Q: What surface does the antibody cover on this Rhodobacterales response regulator? These are the starting sequences, numbered sequentially along each chain.

Target: MKDRAVLCLDDEVLVAIDMADMLSENGFSDVSTAFTLRSAAELLERKEIGLAILDVNLGHGETSFEIARRVEEAGGTVVFASGYGAAQLPEEFRGNTILSKPIHERALTAALDRLE

Starting Fv: VH: QVQLLESGGKLVKPGGSLRLSCAASGFTFSIYEDIWIRQAPGKGLEWISYISRKGTTIIYADSLMGRFTISRDNAKNSLYLQMNSLRTEDTAVYYCARRPFNPSEESNDFEIFRHWGQGTLVTVSS VL: DIVMTQSPLSLPVTPGEPASISCRSSQSLLSSVGIELLEWYLQKPGQSPQLLIYLVSNRASGVPDRFSGSGSGTDFTLKISRVEAEDAGVYYCMQIKRLRHTFGGGTKVEIK

Structure prediction before any mutation:
Amino acid sequence: MKDRAVLCLDDEVLVAIDMADMLSENGFSDVSTAFTLRSAAELLERKEIGLAILDVNLGHGETSFEIARRVEEAGGTVVFASGYGAAQLPEEFRGNTILSKPIHERALTAALDRLE
Amino acid sequence: QVQLLESGGKLVKPGGSLRLSCAASGFTFSIYEDIWIRQAPGKGLEWISYISRKGTTIIYADSLMGRFTISRDNAKNSLYLQMNSLRTEDTAVYYCARRPFNPSEESNDFEIFRHWGQGTLVTVSS
Amino acid sequence: DIVMTQSPLSLPVTPGEPASISCRSSQSLLSSVGIELLEWYLQKPGQSPQLLIYLVSNRASGVPDRFSGSGSGTDFTLKISRVEAEDAGVYYCMQIKRLRHTFGGGTKVEIK
Repeated sequence: MKDRAVLCLDDEVLVAIDMADMLSENGFSDVSTAFTLRSAAELLERKEIGLAILDVNLGHGETSFEIARRVEEAGGTVVFASGYGAAQLPEEFRGNTILSKPIHERALTAALDRLE
Repeated sequence: QVQLLESGGKLVKPGGSLRLSCAASGFTFSIYEDIWIRQAPGKGLEWISYISRKGTTIIYADSLMGRFTISRDNAKNSLYLQMNSLRTEDTAVYYCARRPFNPSEESNDFEIFRHWGQGTLVTVSS
Repeated sequence: DIVMTQSPLSLPVTPGEPASISCRSSQSLLSSVGIELLEWYLQKPGQSPQLLIYLVSNRASGVPDRFSGSGSGTDFTLKISRVEAEDAGVYYCMQIKRLRHTFGGGTKVEIK
């Protein structure tokens, strides 16, 4: 798990950096951030992502669902971050793990341990 | 261009409640990442709360002991601080500080630039 | 929480002389994106705080080049190469690496 490449996607820059720092401090060695749908998509062209922590709402009517689909189709695991819970997810993602914002270290590590 | 005006500060008795507002004006910015900061008389600056621009990430200083609630109304371009169970230690000038974020799509570069209001005085005294 | 410690607490300075203010953090401010998330503010008497320096060393718009910031990890410095009367006030560092931002205790610069 912790040697897998990780993507943290959130259009709120300090939130994305906070998540990435938390993961790095907990032993994840390859953590990338993206702040836009386009930059996340470009990262997926260059790197195979094994774990993605994705904010659901990226602003301007955009969601992270296309990125989620691409990560899962490539064999990666997707965790959503949301202030609103699972009711906002399409049916195809309603089984995915959701973490409530703000995400605390204990909640993150507990969720990741369950996914192993 | 962007101007921030805090309002609502006044004298209240211990145990009382008060709601502060921070209004932004300007045509360039519609969404802000925000903090509230306070400064007790003769003391340093204390950060007290953070709210993300979508309002989905909210953090408070532990010193507030759950008595304050930050919120925002993006349609009105306004930030709020609801203060309950006020204590004399809450006497301070309260500042809002708001930052528009427009991250670059070509890179992860960004400018961290926060606008500050002029402050509004809250006095808690019997 | 990341504790920010400033020194000195009070700094009397003769006009035209340099001033140096230290800020130490209890944890590294280096983010996973390779930048240190530290800001410097000046609060002049009777005014709201104003941003001087962002990301350790970048001067905010309109800040004179006599102000400079440096440092890395846990140790950061604000320098004023030639103090002017208008530089009097309280200087604060603040970390934004955590969403729970924290300020240093402040350094009061006084003109002798």

A: It covers a helix bearing hydrophobic Val13, Leu14, Val15 and Ile17, followed by acidic Asp18, Asp21 and Glu25. Nearby lie an acidic cluster of Asp11, Glu12 and Asp55, along with Thr33, Phe35 and Pro102. Antibody residues are marked VH or VL here, and unmarked ones belong to the target. All structures and binding effects are computed predictions, not measurements.

Q: With the starting Fv as the working design, how does VH S52R fare?

A: It is predicted to bind far worse. VH Ser52, in CDR-H2, hydrogen-bonds to Glu12 and sits snugly against it. Arginine might seem suited to an acidic patch, but no reliable binding arrangement emerges, perhaps because it is too long for the space.

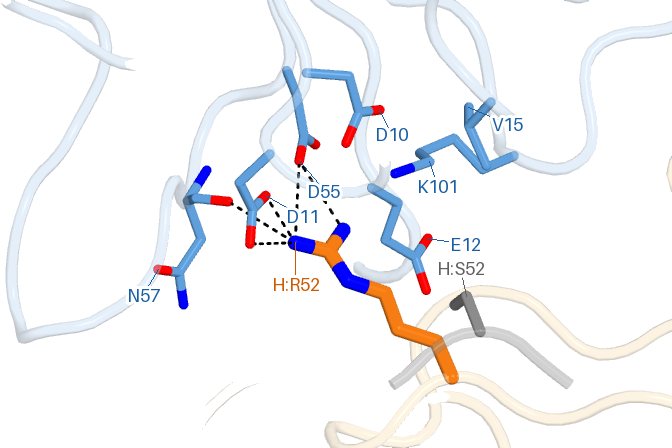
VH S52R near Asp11, Glu12 and Asp55, with the old side chain in gray, the new one in orange and target residues in blue. Here and below, any dashes link polar atoms that lie close in one sampled model; some don't hold up in repeat predictions, and the text doesn't count them.

Q: What about VL I96G, in CDR-L3?

A: Computed binding goes down. VL Ile96 rests against Leu14, and glycine has no side chain to take its place. VH Ile112 picks up Leu14, but VH Phe101 and VH Pro103 lose hydrophobic contacts, so the effect seems to spread into CDR-H3.

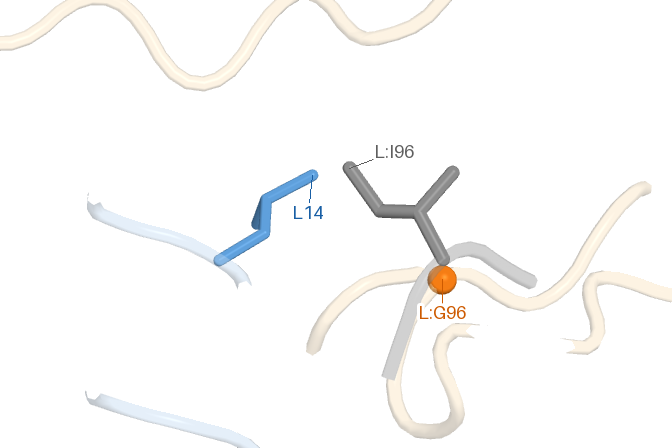
VL I96G beside Leu14.

Q: And VH T56S?

A: The candidate scores about level with the working design, which stays. This CDR-H2 position trades contact with Tyr84 for a hydrogen bond to Lys101, while VH Pro103 leaves Val13 and Phe35. Either small hydroxyl side chain appears acceptable.

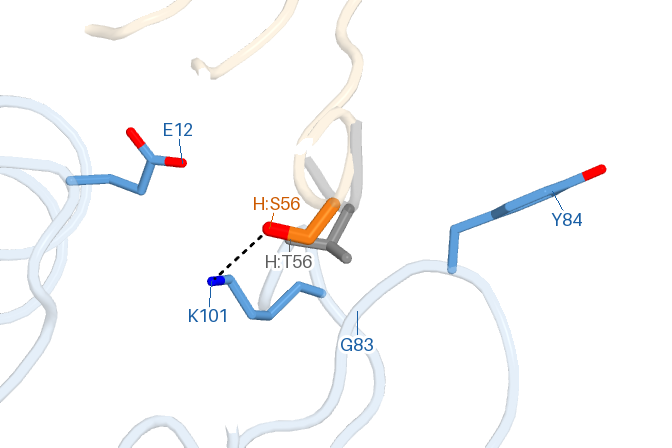
VH T56S with Tyr84 and Lys101.

Q: What happens with VH F110Y plus VL V33H?

A: The pair is predicted to bind worse. In CDR-H3, VH Phe110 covers Val13 and Ile17, whereas tyrosine makes no lasting contact. In CDR-L1, histidine keeps the valine's contact with Ile17, reaches Phe35 and hydrogen-bonds to Thr33. Uncovering the hydrophobic patch may outweigh those gains, though neither substitution is tested alone.

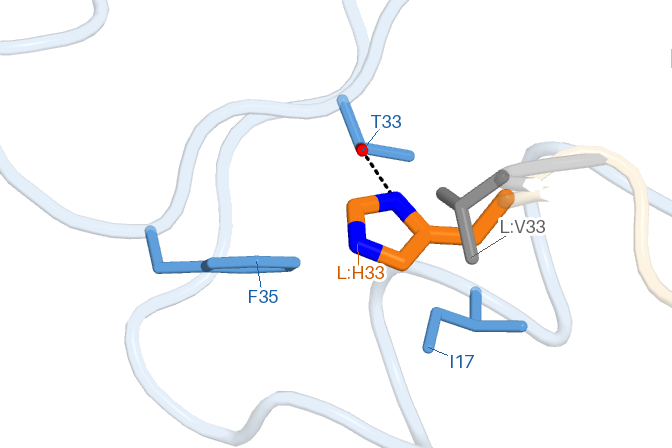
VL V33H among Ile17, Thr33 and Phe35.

Q: How about VH K54E with VH F110A?

A: This scores below the working design. VH Lys54, in CDR-H2, forms salt bridges with Asp11 and Asp55 and hydrogen-bonds to the Asn57 backbone. Glutamate gives these up and puts negative charge into the acidic cluster. Alanine, meanwhile, loses Val13 and Ile17. Either change could account for the drop.

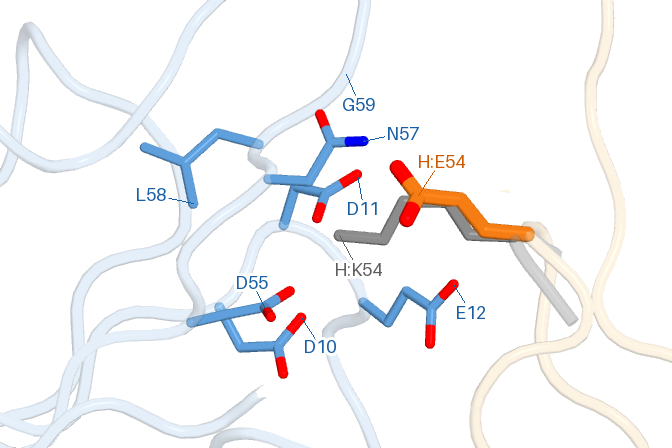
VH K54E near Asp11, Glu12, Asp55 and Asn57.

Q: What does VH P103E do?

A: Computed binding hardly moves, and the proline stays. It lies against Val13 and Phe35, while glutamate only grazes His60, suggesting that this CDR-H3 contact is dispensable.

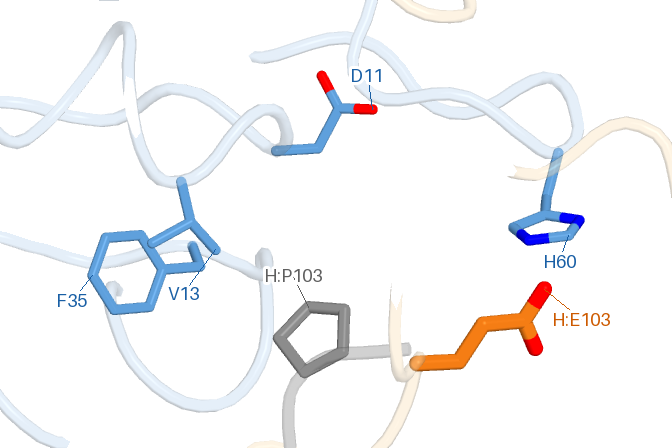
VH P103E with Val13, Phe35 and His60.

Q: And VH E33I together with VL R98V?

A: Computed binding goes down. VH Glu33, in CDR-H1, touches Leu14, but isoleucine does not, despite being more hydrophobic. In CDR-L3, valine forfeits the arginine's salt bridge to Glu25 and merely brushes Asp18. The antibody also shifts on the target, so the cost cannot be pinned on one contact.

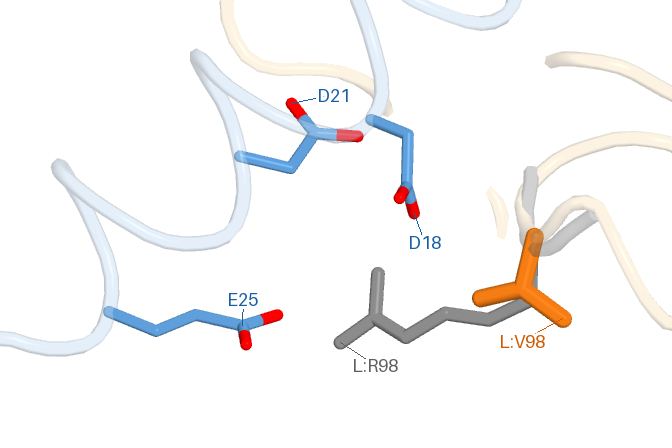
VL R98V near Asp18, Asp21 and Glu25.

Q: What of VH R114M with VL L99Y?

A: That candidate scores far below the working design and has no dependable modelled placement. VH Arg114, in CDR-H3, only skims Leu14, while VL Leu99, in CDR-L3, nestles against Leu14, Val15 and Asp18. Tyrosine may fit poorly there, but losing the arginine could matter too.

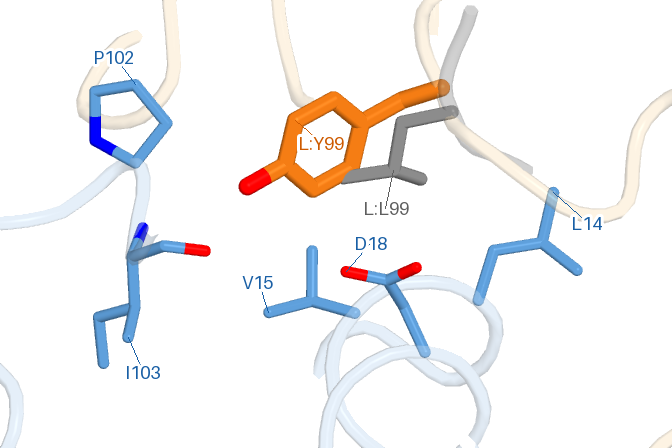
VL L99Y with Leu14, Val15 and Asp18.

Q: How does VH F113E fare?

A: Computed binding goes up, and this becomes the working design. Neither side chain at this CDR-H3 position has sustained contact with the target. Elsewhere, VH Glu105 gains a backbone hydrogen bond to Arg38, and VL Leu99 loses Val15. An indirect effect on loop shape is possible, but the contacts do not settle it.

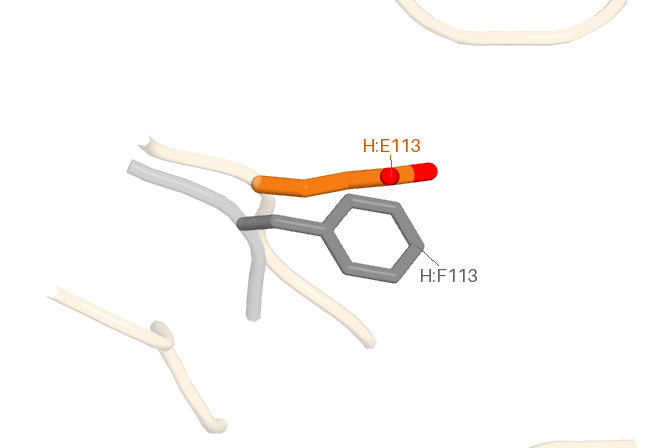
VH F113E, with no target residue close enough to be drawn.

Q: What about VL V33I plus VL L99Y?

A: The prediction is much worse binding. Isoleucine keeps the valine's contacts with Ile17 and Thr33. Tyrosine keeps the leucine's contacts with Leu14 and Asp18 and adds Val15, while VH Glu105 loses its bond to Arg38. These changes hardly explain so large a fall. Both candidates with this tyrosine score poorly, making it a suspect, though it never appears alone.

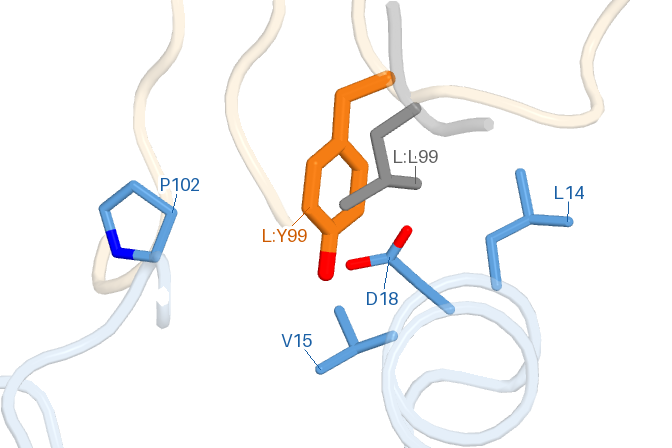
VL L99Y against Leu14, Val15 and Asp18.

Q: And VH P100L with VL S32V?

A: The pair scores above the working design and is carried forward. In CDR-L1, valine loses the serine's side-chain hydrogen bond to Asp21, but keeps the backbone bond and the contact with Ala20, and adds Ser24. A compact nonpolar group may suit those small helix residues. VH position 100 stays off the target, though removing proline could reshape CDR-H3, where the hydrogen bonds to Arg38 and Thr33 disappear. The credit cannot be divided.

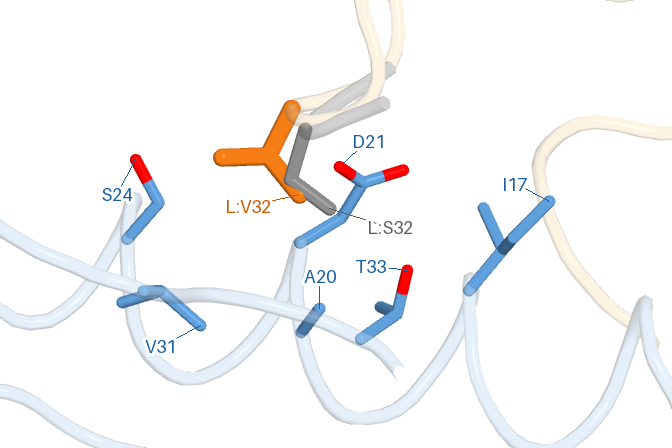
VL S32V beside Ala20, Asp21 and Ser24.

Q: What does VL S31W do?

A: Computed binding drops sharply. VL Ser31 lies lightly against Ile17 and Asp21. Tryptophan presses on Ile17 and Phe35, but its neighbor VL Val32 loses Ala20 and the backbone bond to Asp21. The large ring probably displaces CDR-L1, and new salt bridges from VL Lys97 and VL Arg98 do not compensate.

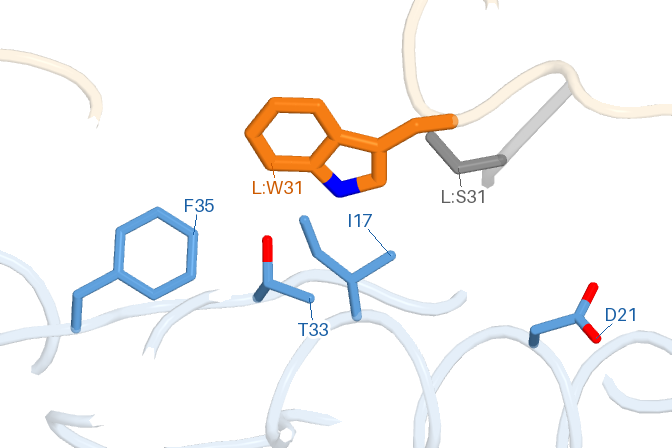
VL S31W with Ile17, Asp21 and Phe35.

Q: How about VL V32Y plus VL H101M?

A: It is predicted to bind far worse. Tyrosine keeps Ser24 and the backbone bond to Asp21, but leaves Ala20, reaching Val31 and hydrogen-bonding to the Ser29 backbone. In CDR-L3, methionine just grazes Leu14, as histidine does. The ring may be oversized, although the methionine could also contribute.

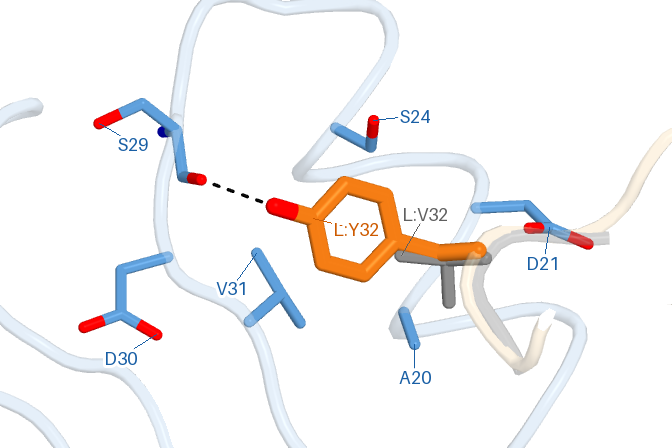
VL V32Y near Ala20, Asp21, Ser24, Ser29 and Val31.

Q: And VL V32T with VL L37M?

A: This candidate scores below the working design. Threonine restores a side-chain hydrogen bond to Asp21 but gives up Ser24. Methionine, like leucine at this CDR-L1 position, only brushes Leu14 and Ile17. VL Val33 also loses Thr33, and VL Ile96 loses Leu14, so the added bond may not repay the lost packing.

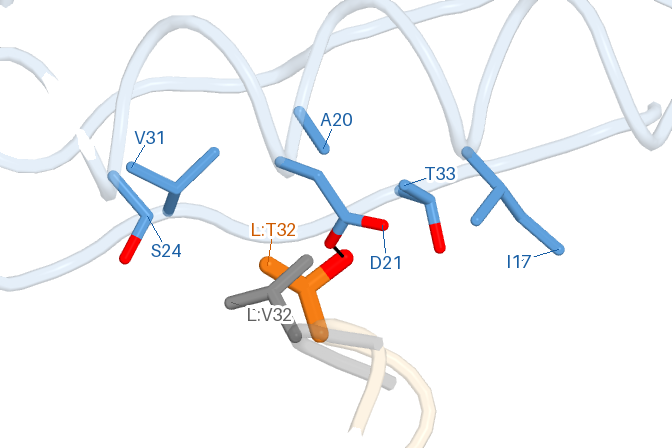
VL V32T with Ala20, Asp21 and Ser24.

Q: What happens with VL S31F and VL L99M?

A: Computed binding goes down steeply. Phenylalanine reaches Ile17 and Thr33, while VL Val32 loses Ala20 and its backbone bond to Asp21, just as with tryptophan. That repetition suggests aromatic rings crowd this part of CDR-L1. Methionine keeps Leu14 and Asp18 but misses Val15, and its share of the drop is unknown.

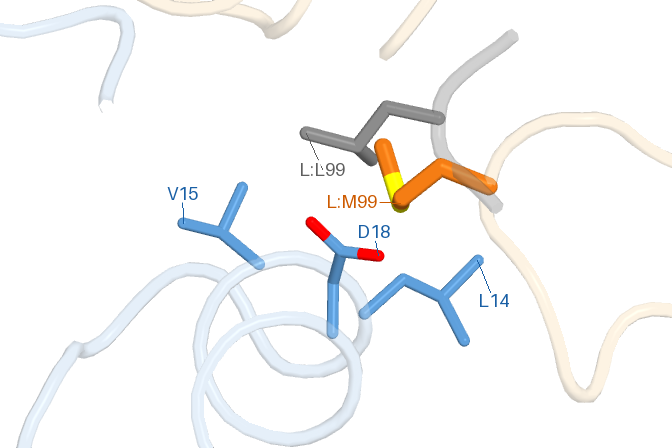
VL L99M beside Leu14, Val15 and Asp18.

Q: What about VH R53Q with VL E36N?

A: The candidate is predicted to bind better and becomes the working design. In CDR-H2, glutamine surrenders the arginine's salt bridge and other contacts with Asp11, but stays against Glu12 with its backbone bond intact. VL position 36 has no regular target contact either way, though removing negative charge might help opposite an acidic surface. VL Ser31 gains a hydrogen bond to Asp21, and VH Phe110 regains Ile17. Either substitution could be responsible.

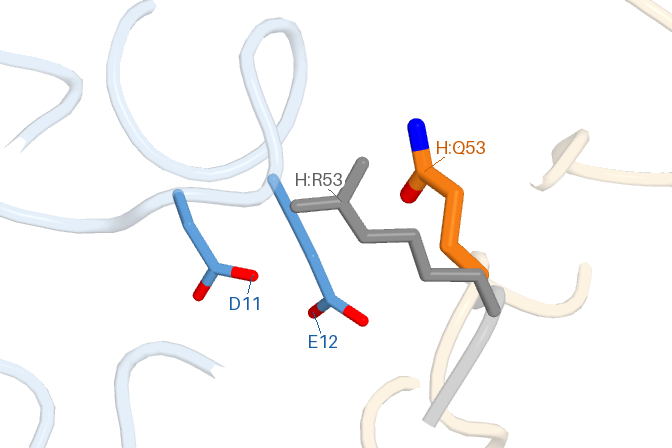
VH R53Q with Asp11 and Glu12.

Q: And VH F110N plus VL V32L?

A: It scores far below the working design. Asparagine abandons Val13 and Ile17, as tyrosine and alanine do. Leucine keeps the backbone bond to Asp21 and extends to Val31, but VL Ser31 loses its bond to Asp21 and VL Val33 leaves Thr33. Lost hydrophobic cover and a crowded CDR-L1 are both plausible causes.

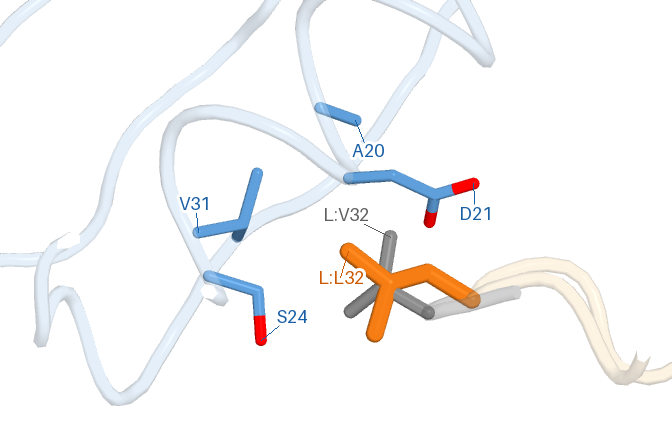
VL V32L among Ala20, Asp21, Ser24 and Val31.

Q: Which design comes out best overall?

A: The one carrying VH R53Q, P100L and F113E with VL S32V and E36N. It is predicted to bind far better than the start, and its interface is modelled with confidence.

Final Fv: VH: QVQLLESGGKLVKPGGSLRLSCAASGFTFSIYEDIWIRQAPGKGLEWISYISQKGTTIIYADSLMGRFTISRDNAKNSLYLQMNSLRTEDTAVYYCARRLFNPSEESNDFEIERHWGQGTLVTVSS VL: DIVMTQSPLSLPVTPGEPASISCRSSQSLLSVVGINLLEWYLQKPGQSPQLLIYLVSNRASGVPDRFSGSGSGTDFTLKISRVEAEDAGVYYCMQIKRLRHTFGGGTKVEIK

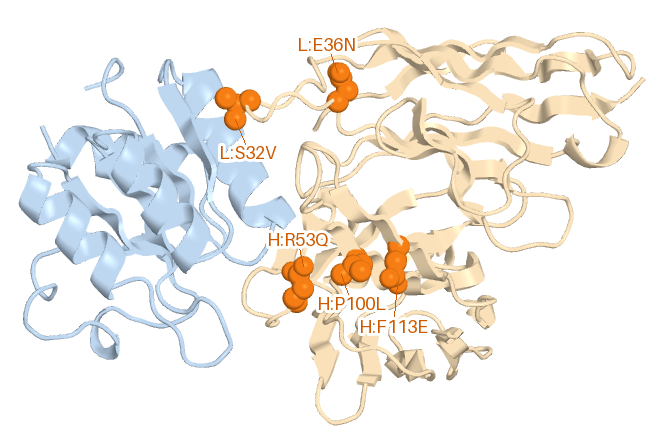
The whole final complex, with the target in pale blue, the antibody in pale orange and side chains that differ from the start as orange spheres.

Q: So what does this target want from a binder?

A: At the acidic cluster, the predictions favor a small VH Ser52 bonding to Glu12 and a positive VH Lys54 pairing with Asp11 and Asp55, while VH position 53 can be neutral. At the other end, VL Lys97 and VL Arg98 meet Glu25.

Between them, the helix appears to want closely fitted hydrophobic side chains: VH Phe101 and VH Phe110 over Val13, Leu14 and Ile17, VL Ile96 and VL Leu99 near Leu14, and VL Val33 against Ile17. Around Ala20 and Asp21, the predictions favor a small VL Ser31 and a compact VL Val32 that keeps its backbone hydrogen bond. VH positions 56 and 103 show some latitude, and loop positions off the target, such as VH 113, are worth varying.

The clearest things to avoid are arginine at VH 52, aromatic bulk at VL 31 and glycine at VL 96. Paired substitutions also caution against negative charge at VH 54, larger side chains at VL 32, and replacing VH Phe110, VL Arg98 or VL Leu99. Extra contacts offer little predicted benefit when they dislodge those already in place.